# Substitutions in a nanobody against a Sel1 repeat family protein

The target, a Sel1 repeat family protein: MARFEINNAEHAGMGPQTITSDVFFQMGINHSIGRGVPADMVAAHMWFNLAAAQGNREAIRYRQEISQEMSASEIAEAQRHAREWLYRH

The starting nanobody, numbered sequentially along its chain: EVQLVESGGGLVQPGGSLRLSCAASGFTVEDVTLSWVRQAPGKGLEWIGRIILIGETNYNPSLKSLVTISRDNSKNTLYLQMNSLRAEDTATYYCARAFRPYTGEPTSKTIWGQGTTVTVSS

Folding the sequences together gives this model.
Amino acid sequence: MARFEINNAEHAGMGPQTITSDVFFQMGINHSIGRGVPADMVAAHMWFNLAAAQGNREAIRYRQEISQEMSASEIAEAQRHAREWLYRH
Amino acid sequence: EVQLVESGGGLVQPGGSLRLSCAASGFTVEDVTLSWVRQAPGKGLEWIGRIILIGETNYNPSLKSLVTISRDNSKNTLYLQMNSLRAEDTATYYCARAFRPYTGEPTSKTIWGQGTTVTVSS
């Protein structure tokens, strides 16, 4: 069950919150290649999860590709971090 | 059928340059993350770097100054440019998908080719 209110946020976000999803997507990119931060595949996956929850379809593609380079336990950790982030925000 | 075929290896003198190619089939190179990996004789695998979907690259810090990864989408081909080659760069070079960066390990989903051999010798 998705804890975050993705359907409601997606409906409410048909307008201006694309800026938020773009920021999350860029954080995912930065962590995946180590730009301005140490490379961290778990963090990258988490940020792509958050971007995807905001409707960023590129984040879905990037999440899938980075998952190919990660272990199942790392993916589970990233998913947990994304759920915790959404719970708090 | 998904395939990766490396080419362009050979004998090169120290200080020389070489460009390796990786022809891809069964998928479009710009749609996936692809890595270059090498294995020197008697050594383990070493991740060289990768290019991600947006076209950005990241590299093994120890090799960053010596290599450049690029792709030509019209030829569905990935490239590795190597400069200032030394004897220690003698290895079989592979292009790979789903290879773990930095620590340099295959995953259960790794796909790679047969490799192309580079020998750096006087």

Every structure and outcome here is computed by a predictive model, with nothing measured in an assay.

1. Is R97S bad news for binding? Yes, predicted binding suffers. In the starting design, R97 in the binder's CDR3 loop forms a salt bridge with target E65. Serine, short and uncharged, keeps no lasting contact, and binder V32 also loses its hold on E65. The missing charge pair is the likely cause, and the starting design remains the running best.

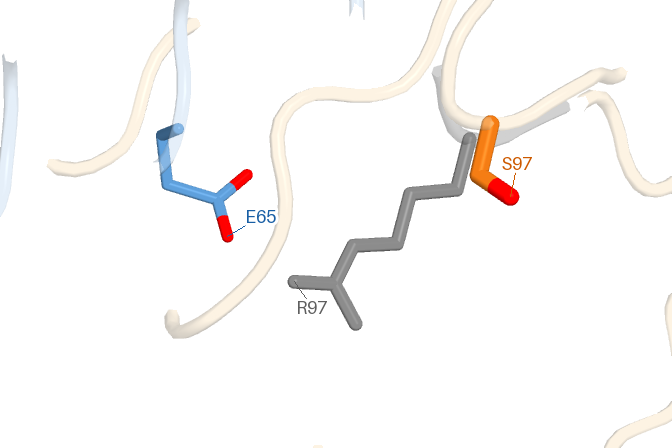
R97S beside target E65, with the old side chain in gray, the new one in orange and the target in blue. These views use one predicted model apiece and draw its polar contacts as dashes; the text follows the consensus of the predictions, so the two can differ.

2. Does the R97L variant retain less affinity than the running best? Yes, it is predicted to retain far less. Leucine also gives up the salt bridge to target E65 and finds no other partner, while binder I52 loses contact with target I33. With both a small polar residue and a larger hydrophobic one falling short, position 97 appears to need arginine's charge and reach.

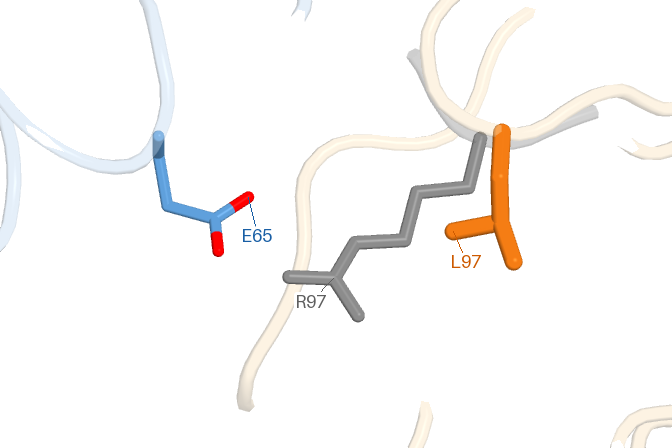
R97L shown with target E65.

3. Does E105R cost us anything in binding? Yes, a great deal of predicted binding is lost. Neither glutamate nor arginine at this CDR3 position touches the target consistently, so the contacts do not explain the result. Reversing the charge might disturb the loop's shape, but that is conjecture.

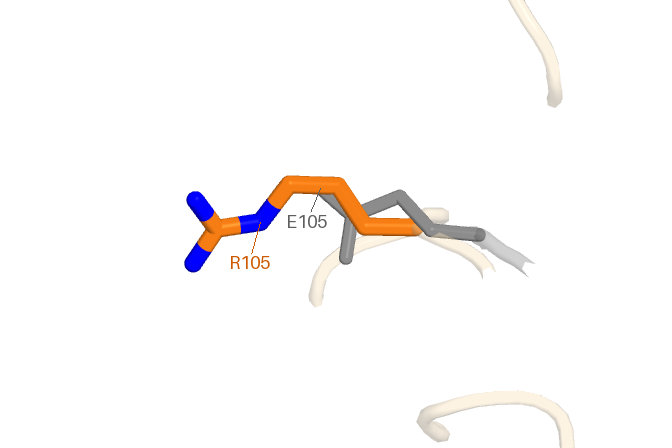
E105R, with no target residue near enough to draw.

4. Should we worry that T33H might wreck binding? No, predicted binding stays about the same. Binder T33, in CDR1, hydrogen-bonds through its backbone to target E65. Histidine keeps that bond, rests against target Y62 and E65, and hydrogen-bonds to target E69, while binder I52 gains contact with Y62. Perhaps the cost of burying a polar ring cancels these additions. The substitution is not carried forward.

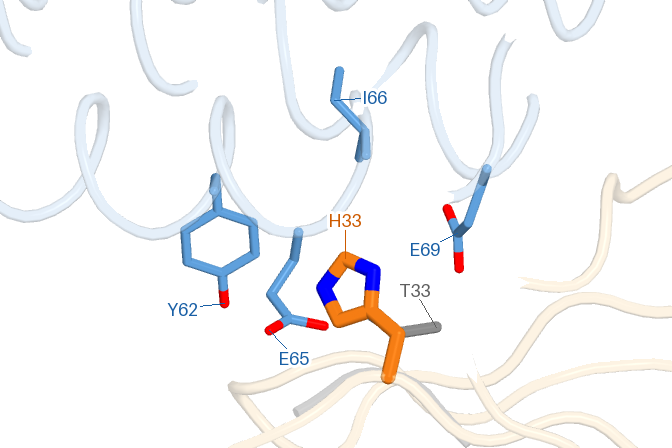
T33H among target Y62, E65, I66 and E69.

5. Does F99R make the association with the target less stable? Yes, it is predicted to be far less stable. F99 in the binder's CDR3 only grazes target E69, and the variant cannot be placed reliably on the target, so we cannot say what arginine touches. The aromatic ring may support the loop's conformation in a way that a flexible, charged side chain cannot.

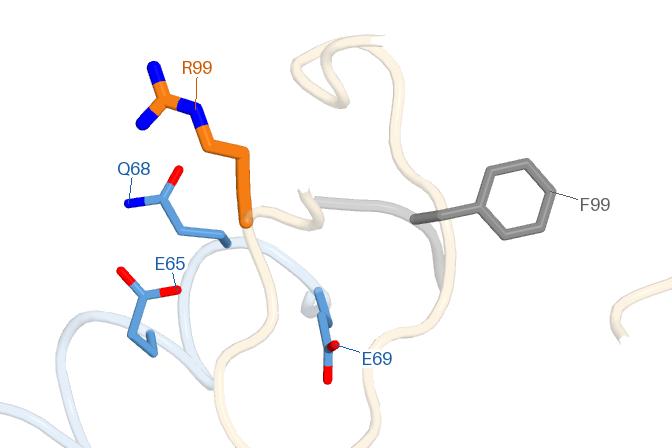
F99R, with the variant overlaid on the earlier design's pose, near target E65, Q68 and E69.

6. Is N58W bad news at this interface? Yes, modelled binding suffers badly. N58 in the binder's CDR2 lies against target I33. Tryptophan keeps that contact, hydrogen-bonds to the same residue's backbone and reaches target A39. However, binder R50 loses its hydrogen bond to the backbone of target S32, and binder P101 comes away from target E69. The new contacts seem to come at the expense of more useful ones.

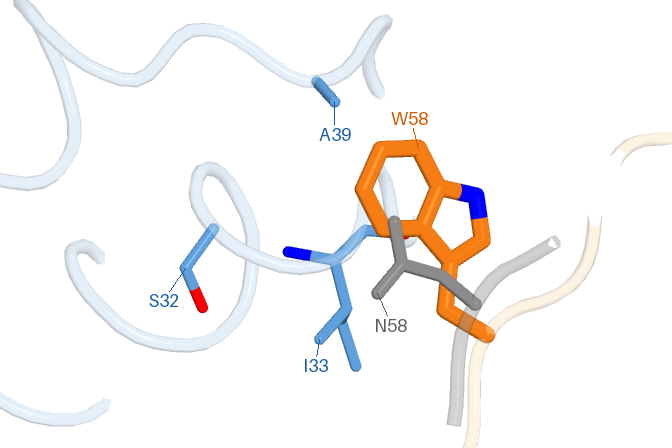
N58W alongside target S32, I33 and A39.

7. Does the E56L variant hold less affinity than the running best? No, it is predicted to hold more. E56 in the binder's CDR2 sits against target I33 and forms a salt bridge with target R35. Leucine gives up the bridge and keeps the contact with isoleucine. A hydrophobic side chain plausibly suits that neighbour better, and a bridge to a loop residue may be worth little when water competes for both charges. The E56L variant becomes the running best.

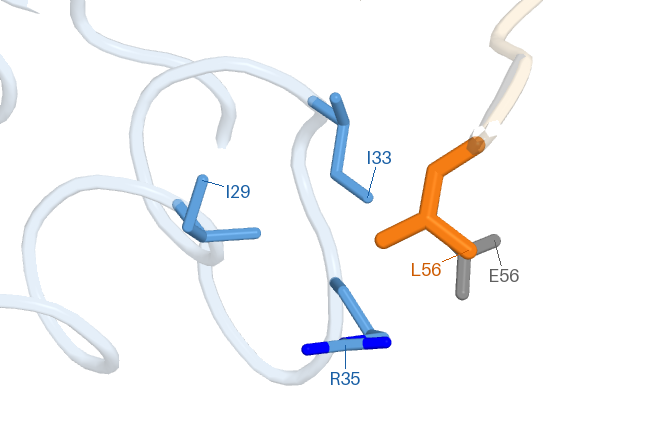
E56L with target I29, I33 and R35.

8. Does N58L cost us any binding? Yes, the predicted loss is large. Binder N58 rests on target I33, but the leucine variant's placement is too uncertain for its contacts to be read. Both tryptophan and leucine fare poorly here, which suggests that a small polar residue suits this position despite its hydrophobic neighbour.

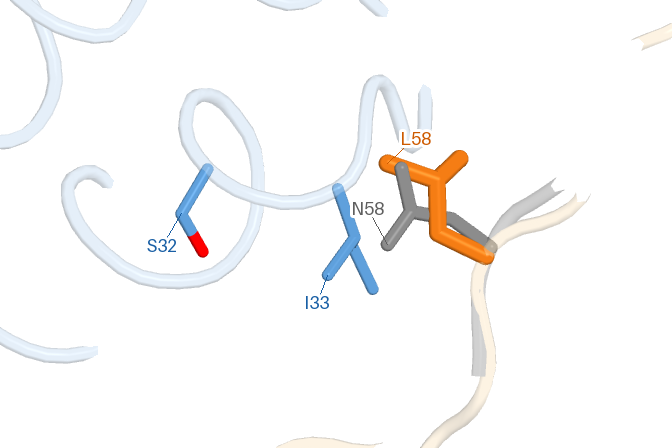
N58L next to target S32 and I33.

9. Is there reason to worry about R100N? Yes, binding is predicted to worsen sharply. R100 in the binder's CDR3 forms a salt bridge with target E74. Asparagine hydrogen-bonds to E74 instead, and also touches target E69 and bonds to its backbone, while binder R50 loses its hydrogen bond to target S32. Neutral hydrogen bonds apparently cannot replace a positive charge on this acidic stretch.

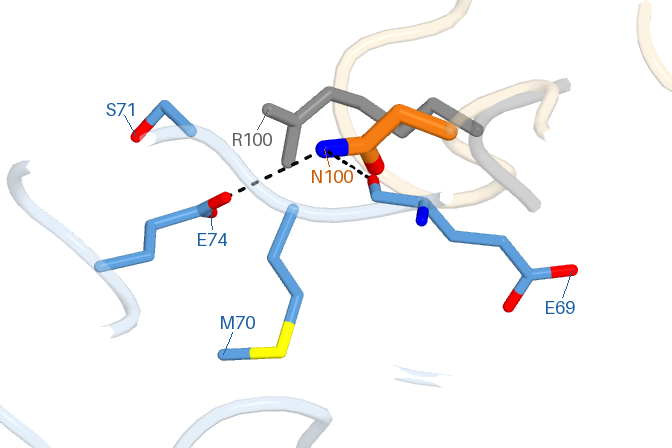
R100N facing target E69, M70, S71 and E74.

10. Does T33I make the complex less stable? No, the modelled association becomes more stable. Isoleucine keeps threonine's backbone hydrogen bond to target E65 and nestles against E65, I66 and E69 on the target's helix. Binder I52 gains contact with target Y62, although binder R50 and Y102 lose hydrogen bonds to target S32, and Y102 leaves target M41. Histidine also added contacts here without benefit, so the gain probably reflects a nonpolar fit against I66 and the carbon stems of the glutamates. The running best is now T33I/E56L.

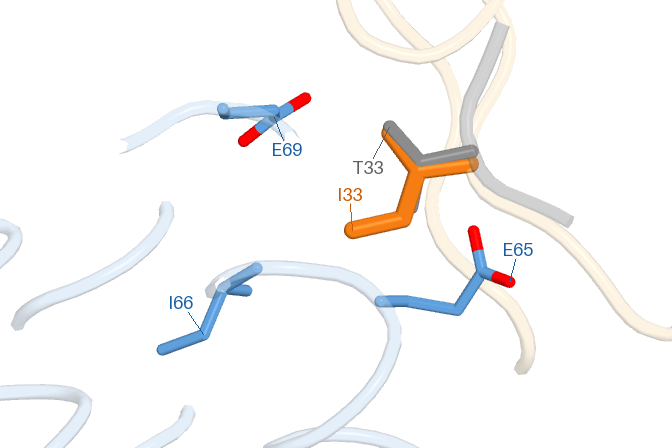
T33I against target E65, I66 and E69.

11. Does T107L spell bad news for binding? Yes, predicted binding falls. T107 in the binder's CDR3 hydrogen-bonds to the backbone of target Q68 and leans on target E69. Leucine touches target E69 and M70 but has no hydroxyl for that bond. Elsewhere, binder Y102 regains target S32 and M41, and binder K109 bonds to the backbone of target S67. These gains do not seem to repay the lost hydrogen bond.

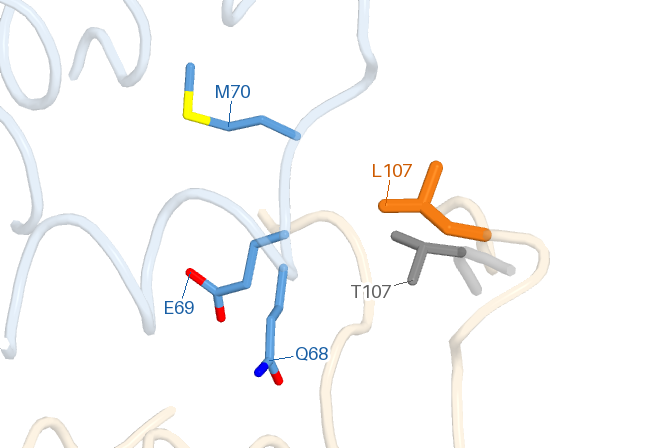
T107L beside target Q68, E69 and M70.

12. Does the I54N variant retain less affinity than the running best? No, its predicted affinity is higher. I54 in the binder's CDR2 touches target I29 and Y62, and its backbone hydrogen-bonds to Y62. Asparagine preserves the interactions with Y62 and drops the one with I29. No new contact explains the gain, though a polar side chain may be more comfortable if this spot is partly exposed to water. The running best becomes T33I/I54N/E56L.

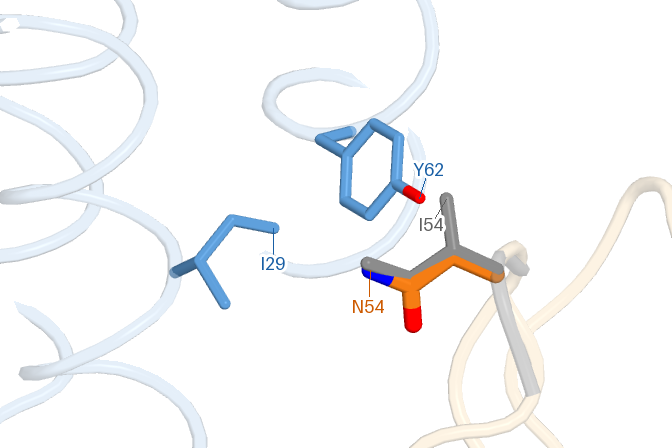
I54N with target I29 and Y62.

13. Do we pay anything in binding for L53V? Yes, the computed cost is heavy. L53 in the binder's CDR2 lies across target R61, Y62 and E65. The shorter valine reaches only Y62, and an added hydrogen bond from binder N54 to that tyrosine does not make up the difference. Leucine's length probably lets it cover this face of the helix.

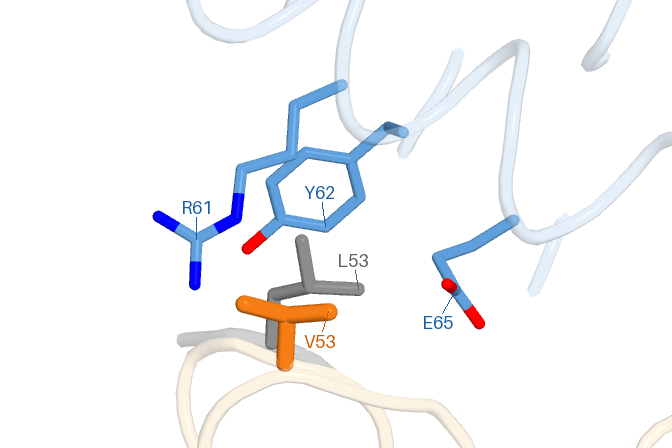
L53V near target R61, Y62 and E65.

14. Should D31Q make us nervous? No, it seems to leave predicted binding alone. D31 in the binder's CDR1 forms a salt bridge with target R61, whereas glutamine merely brushes target E65. Meanwhile, binder P101 and Y102 gain contact with target M41, and Y102 bonds to the backbone of target S32. Either the bridge matters little or these gains offset its loss. The running best keeps D31.

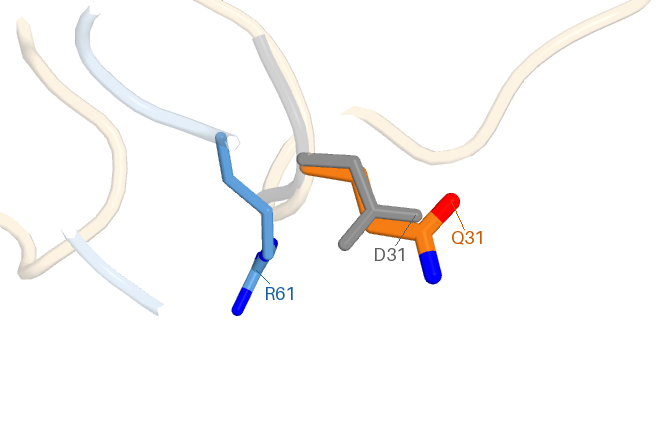
D31Q shown with target R61.

15. Does E30Y destabilize the association? No, predicted stability is about the same. Glutamate and tyrosine at this CDR1 position each make only glancing contact with target R61. The position probably lies too far toward the rim for this change in size and charge to matter, and the binder keeps E30.

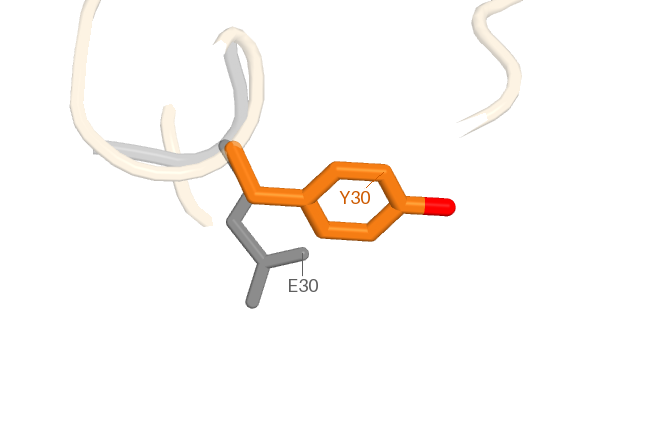
E30Y, with no target residue within drawing distance.

16. Is R50W bad news for the binder? Yes, predicted binding suffers greatly. R50 in CDR2 hydrogen-bonds to the backbone of target S32 and lies along target E69, forming a salt bridge with it. Tryptophan touches target M41 and E69 but makes neither polar interaction. Binder N58 and R100 gain bonds to the backbones of target I33 and E69 respectively, while binder T107 loses its grip on target Q68 and E69. Leaving E69 without this positive partner is a likely penalty.

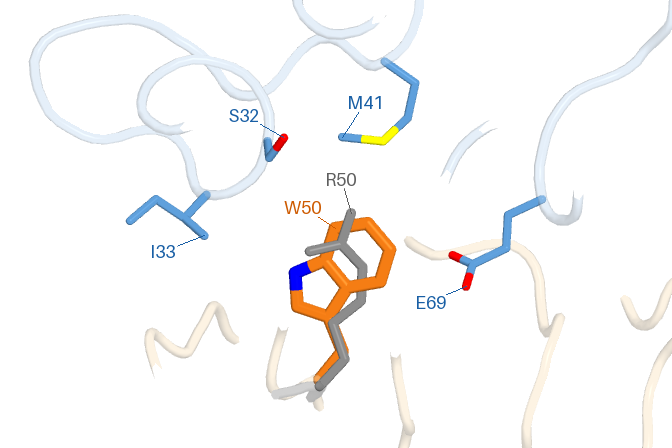
R50W among target S32, I33, M41 and E69.

17. Does the A98T variant keep less affinity than the running best? Yes, it is expected to keep far less. A98 in the binder's CDR3 fits against target Q68, whereas threonine makes no persistent contact. The losses spread: binder I33 leaves target I66, binder I52 leaves target I29, and binder T107 loses its bond to the backbone of target Q68. A branched side chain may be too large here, nudging the whole nanobody out of position.

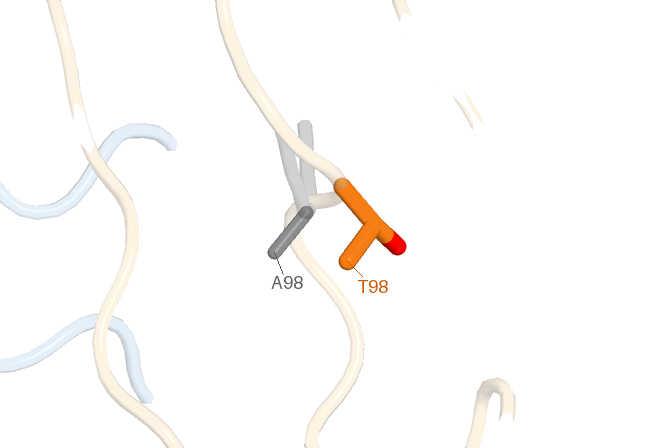
A98T, with the old binder overlaid on the new pose and no target residue close enough to draw.

18. Does L53D cost us anything? Yes, predicted binding drops steeply. Aspartate touches and hydrogen-bonds to target Y62 but abandons leucine's contacts with target R61 and E65. Binder D31 also loses its salt bridge to R61, though binder P101 gains target M41 and binder Y102 bonds to the backbone of target S32. As in the valine round, lost coverage of the helix is the probable cause, and repulsion from target E65 may add to it.

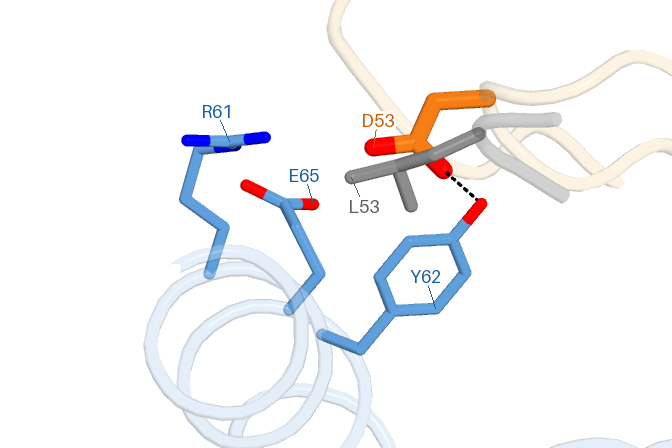
L53D beside target R61, Y62 and E65.

19. Should we worry that R50Y might harm binding? Yes, binding is predicted to worsen. Tyrosine preserves the hydrogen bond to the backbone of target S32 and touches target M41, but loses arginine's contact and salt bridge with target E69. Binder R100 gains a bond to the backbone of E69, while binder T107 loses its bond to target Q68. Both aromatic substitutions point to the value of the charge, and keeping the S32 bond may be why tyrosine does less harm than tryptophan.

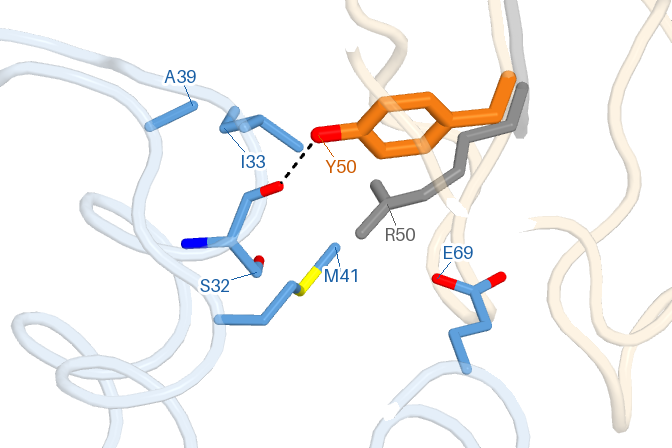
R50Y with target S32, I33, A39, M41 and E69.

The best design overall carries T33I/I54N/E56L. It is predicted to bind far better than the starting nanobody, and its interface is modelled with confidence.

Its sequence is: EVQLVESGGGLVQPGGSLRLSCAASGFTVEDVILSWVRQAPGKGLEWIGRIILNGLTNYNPSLKSLVTISRDNSKNTLYLQMNSLRAEDTATYYCARAFRPYTGEPTSKTIWGQGTTVTVSS

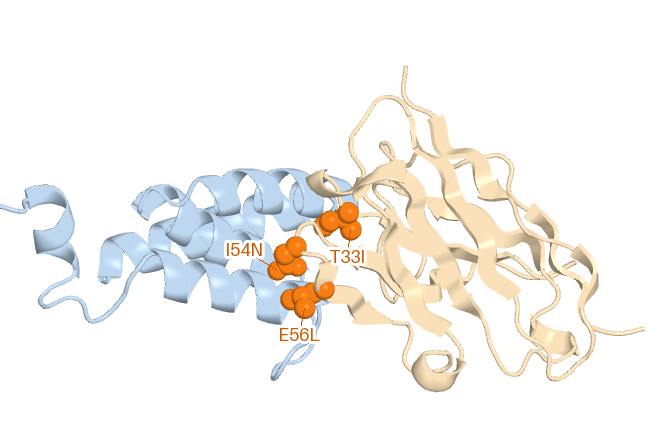
The whole final complex, with the target in pale blue, the binder in pale orange and the side chains of T33I/I54N/E56L as orange spheres.

So what does this target want from a binder? The predictions favor positive charge facing its helical glutamates: binder R97 with target E65, binder R50 with target E69, and binder R100 with target E74. Every neutral replacement tried at these positions weakens modelled binding. Salt bridges to the target's own arginines, R35 and R61, appear much more dispensable.

Around those charges, the predictions favor nonpolar side chains of fitting size. On the binder, that means isoleucine at 33 against target I66, leucine at 53 across target R61, Y62 and E65, leucine at 56 against target I33, and a small alanine at 98 beside target Q68. Compact polar residues are preferred elsewhere, with asparagine at binder positions 54 and 58, and threonine at 107 to bond with the target's backbone.

The predictions argue against shortening binder L53, adding bulk at binder A98 or N58, and putting arginine in place of binder F99 or E105, even though those last residues have little or no contact with the target. They also caution against judging a substitution by the contacts it adds, since several variants gain new ones and still lose predicted affinity.